# Substitutions in a minibinder against a ParE-like toxin domain

A tryptophan on a helix sits at the heart of this site, with a strand on one side and charged residues on the other. The target is a ParE-like toxin domain-containing protein from a Dehalococcoidia bacterium, and the binder is a helical minibinder of 89 residues.

Target sequence: MKSRTEARFWRAVDRLTPEVRRRAGIAFRQFSEDPSTRSLEFKKVGEPSLCSVRVTDAVRALGYLEGDTITWFWIGLHDEYIRRIRTS

Starting binder: LKVTKGERKEYRAIGAELTKVYYSLARKKGAKAAMKYIVDFFKRQVKLEPKMIVILRQHISILGGSEIDEDTAILIWDLYEVLDKAEAQ

The two are predicted to dock like this:
């Protein structure tokens, strides 16, 4: 499985604190090595193939999986994550 | 960090030049090589001026373009580490 990122993902990354951003970079590298890494909690959460990973207790990232490629488009706080997966 | 109206215009001009350099390199040598050049340049700086930190942060999403592959994204994470360390000082 391979990752791609969109511009809006990096705009969301820029809004994070330095510590959360450091954790997100670690999570991104862990996903690149092994998407099944337990701490990532990688799963489908919406349609057509909206997937999530856990960065911290409070922070999630979202991507669309197509074939063997996931395209990350958002990262942010758990409250906004819940709203996004409910309306997907 | 506070930025005046005149400074914002200057920062946008410098950021536009950075973007042109990046895309010129990316077209010639690929996105990974272009991003590596940017990251290596900023890693070599002993002290990064606050205006350059602001400019880089404002332009990372533009360098992230349409879609950035995995290897190039890892370099963007490296760039953020450089910027975050510099900003903490």
């Amino acid at each position: 499985m391979k990752s791609r990122t969109e511009a809006r993902f990096w705009r969301a990354v820029d809004r994070l604190t330095p510590e959360v951003r450091r954790r997100a970079g670690i999570a991104f590298r862990q996903f690149s090595e092994d998407p099944s890494t337990r701490s990532l909690e990688f799963k489908k959460v919406g349609e057509p193939s909206l997937c999530s990973v856990r960065v911290t207790d409070a922070v999630r990232a979202l991507g669309y999986l197509e074939g063997d490629t996931i395209t990350w488009f958002w990262i942010g706080l758990h409250d906004e994550y819940i709203r996004r997966i409910r309306t997907s | 960090l506070k930025v005046t109206k005149g400074e914002r215009k200057e920062y946008r001009a410098i950021g536009a030049e950075l973007t042109k350099v990046y895309y010129s390199l990316a077209r010639k040598k690929g996105a990974k090589a272009a991003m590596k050049y940017i990251v290596d340049f900023f890693k070599r700086q002993v002290k990064l001026e606050p205006k350059m930190i602001v400019i880089l942060r404002q332009h990372i999403s533009i360098l992230g373009g349409s879609e950035i592959d995995e290897d190039t994204a890892i370099l963007i994470w490296d760039l953020y580490e450089v910027l975050d360390k510099a900003e903490a000082q």

All structures and outcomes here are computed predictions, and none comes from an experiment.

At the start, binder helix 4 lays A73, I74, I76, W77 and Y80 across the surface around target W10 and F28, while the preceding loop pairs with the target's strand. Each round makes substitutions in the reference, the best binder so far, and is judged against it.

## E70->L

How does E70->L affect binding?

Unfavourably: predicted binding suffers, and the reference stays. In helix 4, binder E70 hydrogen-bonds to target S32 and the backbone of S3. Leucine keeps the backbone pairing with S3 but loses the side-chain bonds, and binder positions 70, 73 and 74 all lose contact with target F28. The glutamate probably helps seat this end of the helix.

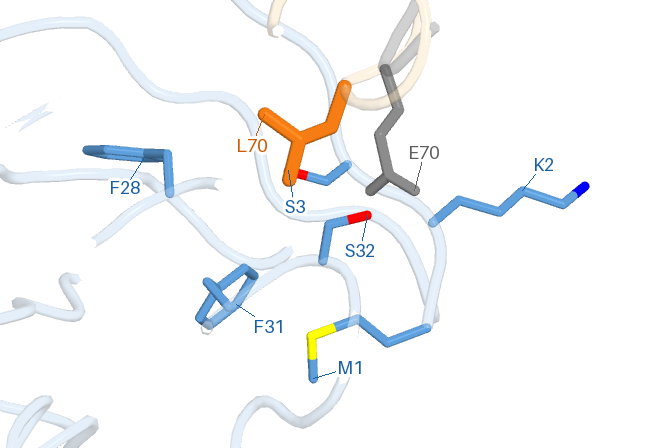
E70->L, with the old side chain gray, the new one orange and target residues, including S3, F28 and S32, blue. In every panel, a dashed line is a polar contact in that particular model; some don't hold up in repeat predictions, and the text doesn't count them.

## R57->F

Gain, loss or no change from R57->F?

A large predicted loss, so arginine stays. From helix 3, binder R57 forms a salt bridge with target D14 and hydrogen-bonds to its backbone. Phenylalanine finds no lasting contact. Pairing with D14 seems to outweigh any repulsion from nearby target R21.

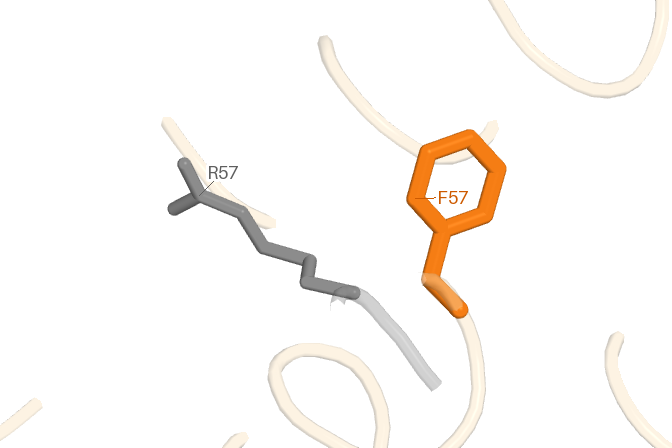
R57->F, with the old binder laid onto the new pose and no target residue close enough to draw.

## E81->Y

Is the E81->Y variant better, worse or tied?

Tied in the prediction, and not kept. Binder E81, in helix 4, forms a salt bridge with target R29, whereas tyrosine has no regular partner. Binder D78 also pairs with R29, which may cushion the loss.

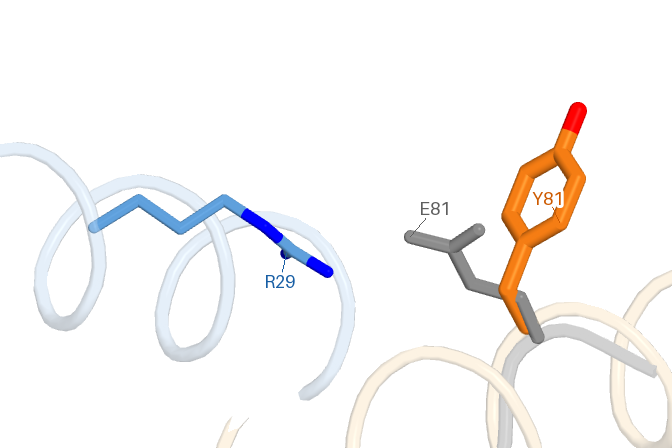
E81->Y beside target R29.

## H59->Y

Does H59->Y raise, lower or preserve binding?

It raises predicted binding and enters the reference. Neither residue at this helix 3 position stays in contact with the target. Elsewhere, binder I68 gains contact with target W10, binder R57 and W77 draw away from target R21, and R57 loses its bond to the target D14 backbone. Similar shifts accompany the E81->Y tie, so they hardly explain the gain.

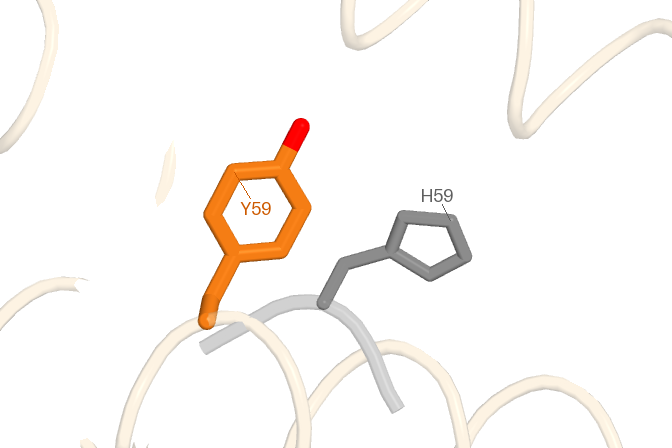
H59->Y, with the old binder overlaid on the new pose and no target residue in range.

## I38->M

What is I38->M likely to do to binding?

Enhance it, by prediction, so it is carried forward. Position 38, in helix 2, lies off the interface before and after. Binder W77 regains target R21, while binder Y80 stops packing against target W10 and D14. Methionine may adjust how the helices fit together.

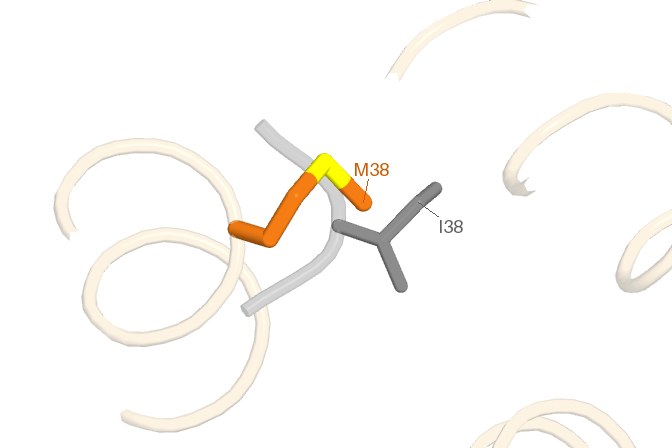
I38->M, with no target residue near enough to show.

## G15->A and M52->F

What effect do G15->A and M52->F have together?

A favourable one: modelled binding improves, and both join the reference. These positions, in helices 1 and 3, make no sustained target contact in either form. Alanine generally stabilises helices and phenylalanine may improve internal packing, but neither can be credited alone.

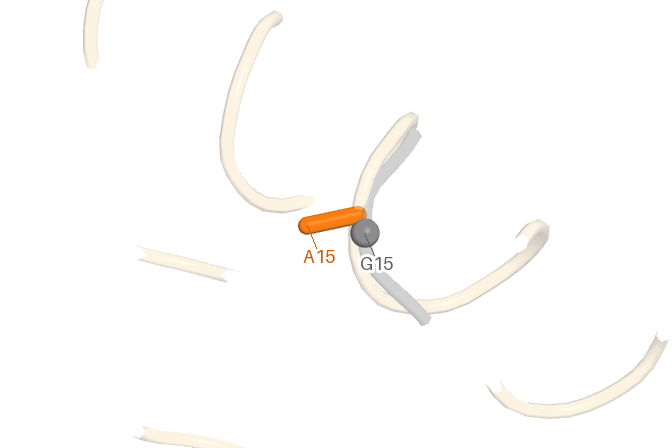
G15->A, with no target residue within drawing distance.

## S66->V

Does S66->V bring a gain, a loss or no change?

No predicted change, and serine stays. Either side chain at this loop position only grazes target T5, E6 and A7, so valine probably has little surface to bury.

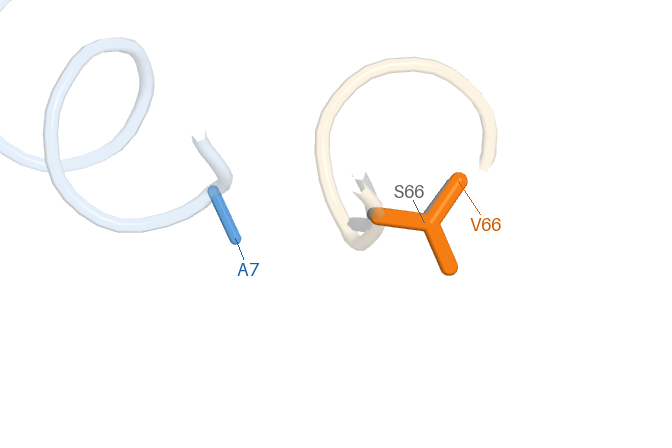
S66->V near target A7.

## E67->V and D69->N

Better, worse or a tie for E67->V with D69->N?

A computed tie, and neither loop substitution is kept. In the reference, binder E67 forms a salt bridge with target R4 but lies near the negative target E6. Valine rests against both, perhaps shedding attraction and repulsion in similar measure. Binder position 69 merely brushes target S3 and R4 either way.

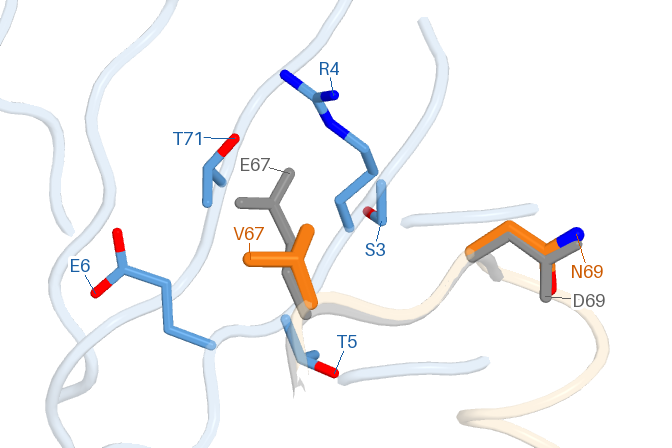
E67->V and D69->N with target S3, R4, T5 and E6.

## Y80->N

Consider Y80->N. Does binding rise, fall or hold?

It is predicted to hold, and the reference stands. Binder Y80, in helix 4, lies against target V13 and R21 and hydrogen-bonds to D14. Asparagine retains only R21, suggesting that the ring and its hydroxyl are dispensable here.

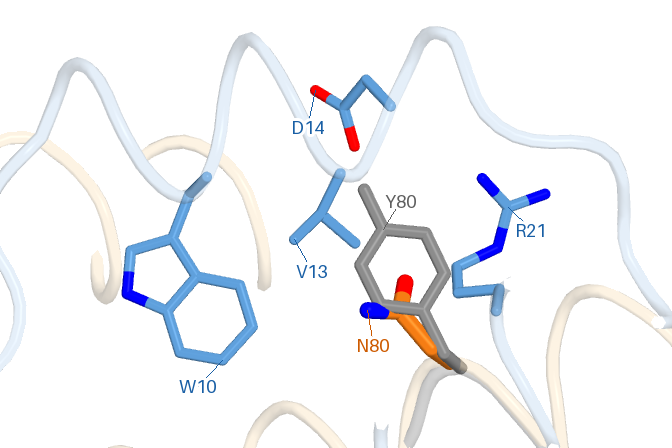
Y80->N among target W10, V13, D14 and R21.

## M35->R and W77->F

What are M35->R and W77->F likely to do?

Nothing much to predicted binding, so neither is adopted. Position 35, in helix 2, remains off the interface. In helix 4, binder W77 nestles among target F9, W10, V13, R21, A24, G25 and F28, and phenylalanine reaches all but R21. A smaller aromatic ring appears sufficient for this mostly nonpolar patch, though it is not tested alone.

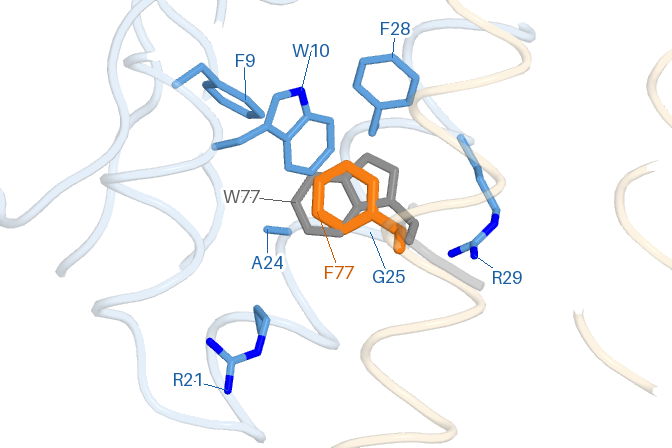
W77->F with target residues including F9, W10, A24, G25 and F28.

## A73->Q and D84->Y

How does binding respond to A73->Q with D84->Y?

Unfavourably, in the prediction, and both helix 4 substitutions are dropped. Binder A73 fits against target W10 and F28. The longer glutamine leaves F28 and hydrogen-bonds to target S3, while binder E70 loses F28 and its side-chain bond to the S3 backbone. Tyrosine at 84 keeps target P18 and touches R22, but gives up the salt bridge with R21. Crowding, the lost charge pair or both could be responsible.

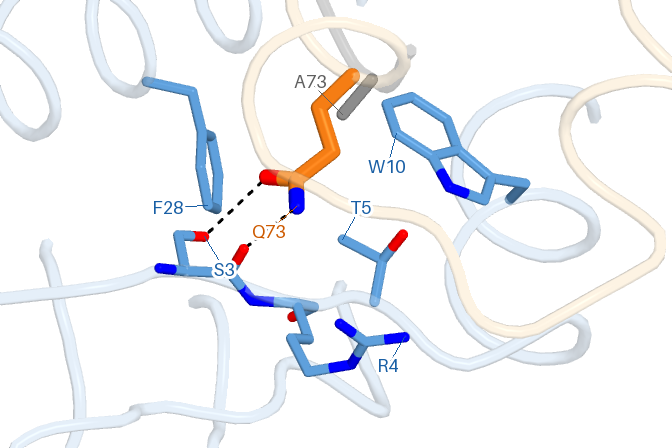
A73->Q with target S3, R4, T5, W10 and F28.

## S66->W

Is S66->W a gain, a loss or neither?

Neither, as modelled, so the reference is unchanged. Like serine, the bulky tryptophan only skims target T5, E6 and A7, which suggests that this loop side chain faces solvent.

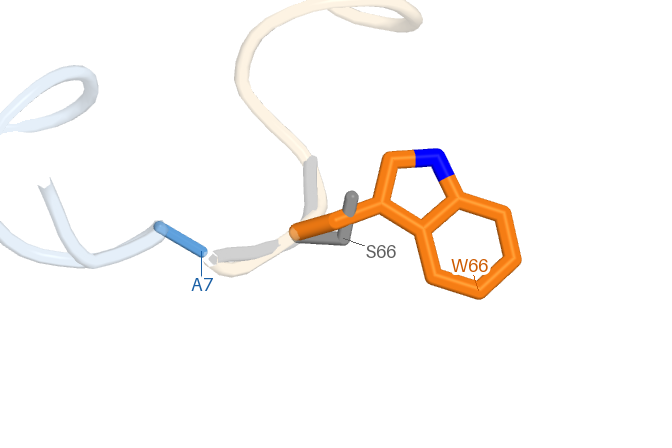
S66->W near target A7.

## I74->V and E81->M

Does I74->V with E81->M come out better, worse or level?

Level in predicted binding, and the pair is set aside. In helix 4, valine still reaches target F28 as isoleucine does. Methionine trades the salt bridge with target R29 for contact with R22, again suggesting that this bridge is optional.

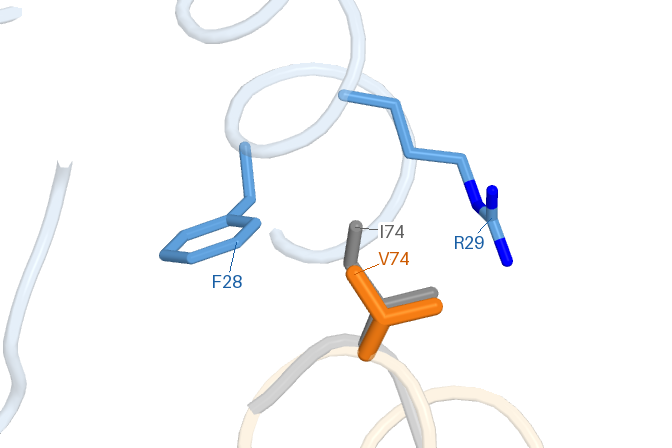
I74->V beside target F28 and R29.

## A73->S

Does A73->S raise, lower or preserve binding?

It preserves computed binding, and alanine stays. Serine keeps the helix 4 contacts with target W10 and F28 and adds a hydrogen bond to T5. A small polar group seems to fit, though its bond may only repay the cost of shedding water.

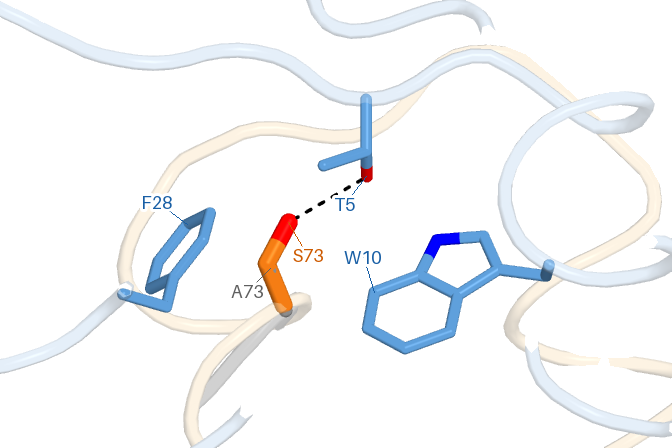
A73->S with target T5, W10 and F28.

## S66->T

What is S66->T expected to do to binding?

Likely nothing, the prediction says, and it is not retained. Threonine makes the same glancing approach to target T5, E6 and A7 as serine, valine and tryptophan do from this loop.

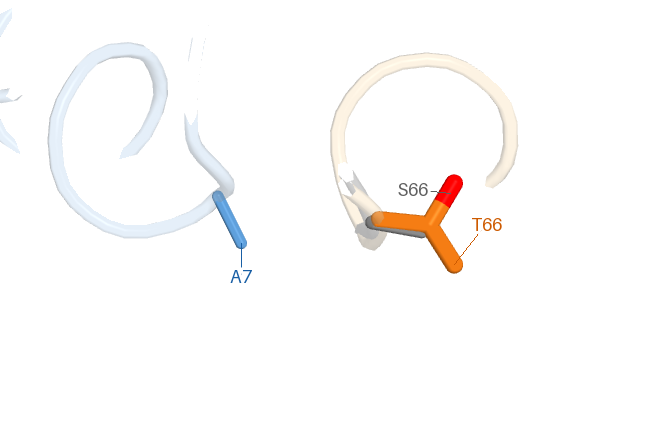
S66->T near target A7.

## I76->L

What is the effect of I76->L?

Neutral: predicted binding is unaltered, as is the reference. Both isomers lean on target W10 from helix 4, and binder Y80 also regains contact with that ring. Either branching pattern appears to suit it.

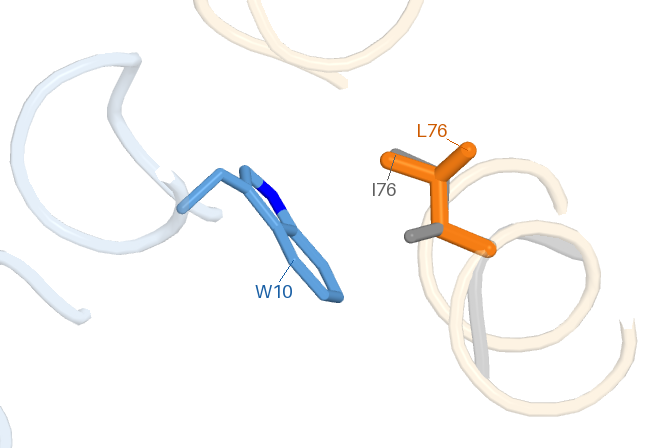
I76->L against target W10.

## The resulting design

The best design overall carries G15->A, I38->M, M52->F and H59->Y. It is predicted to bind far better than the start, with a confidently modelled interface.

Final binder: LKVTKGERKEYRAIAAELTKVYYSLARKKGAKAAMKYMVDFFKRQVKLEPKFIVILRQYISILGGSEIDEDTAILIWDLYEVLDKAEAQ

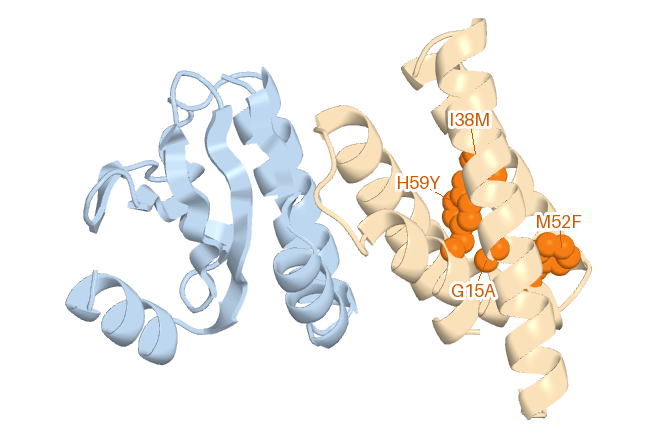
The final complex, with the target pale blue, the binder pale orange and side chains that differ from the start as orange spheres.

## What does this target want from a binder?

The predictions favor a nonpolar helix face over target W10 and F28, with an aromatic ring at binder position 77, a small residue at 73 and aliphatic side chains at 68, 74 and 76. Around it, they favor arginine at 57 for target D14 and glutamate at 70 for target S3 and S32. The backbones of binder I68 and E70 pair with the target's strand, while binder D78 and D84 meet target R29 and R21.

Binder positions 66, 80 and 81 tolerate the substitutions tried, without benefit. Every predicted gain comes from positions off the interface, possibly by supporting the binding face from within. The predictions argue against hydrophobic replacements for R57 or E70, and against combining a long side chain at 73 with loss of the acid at 84.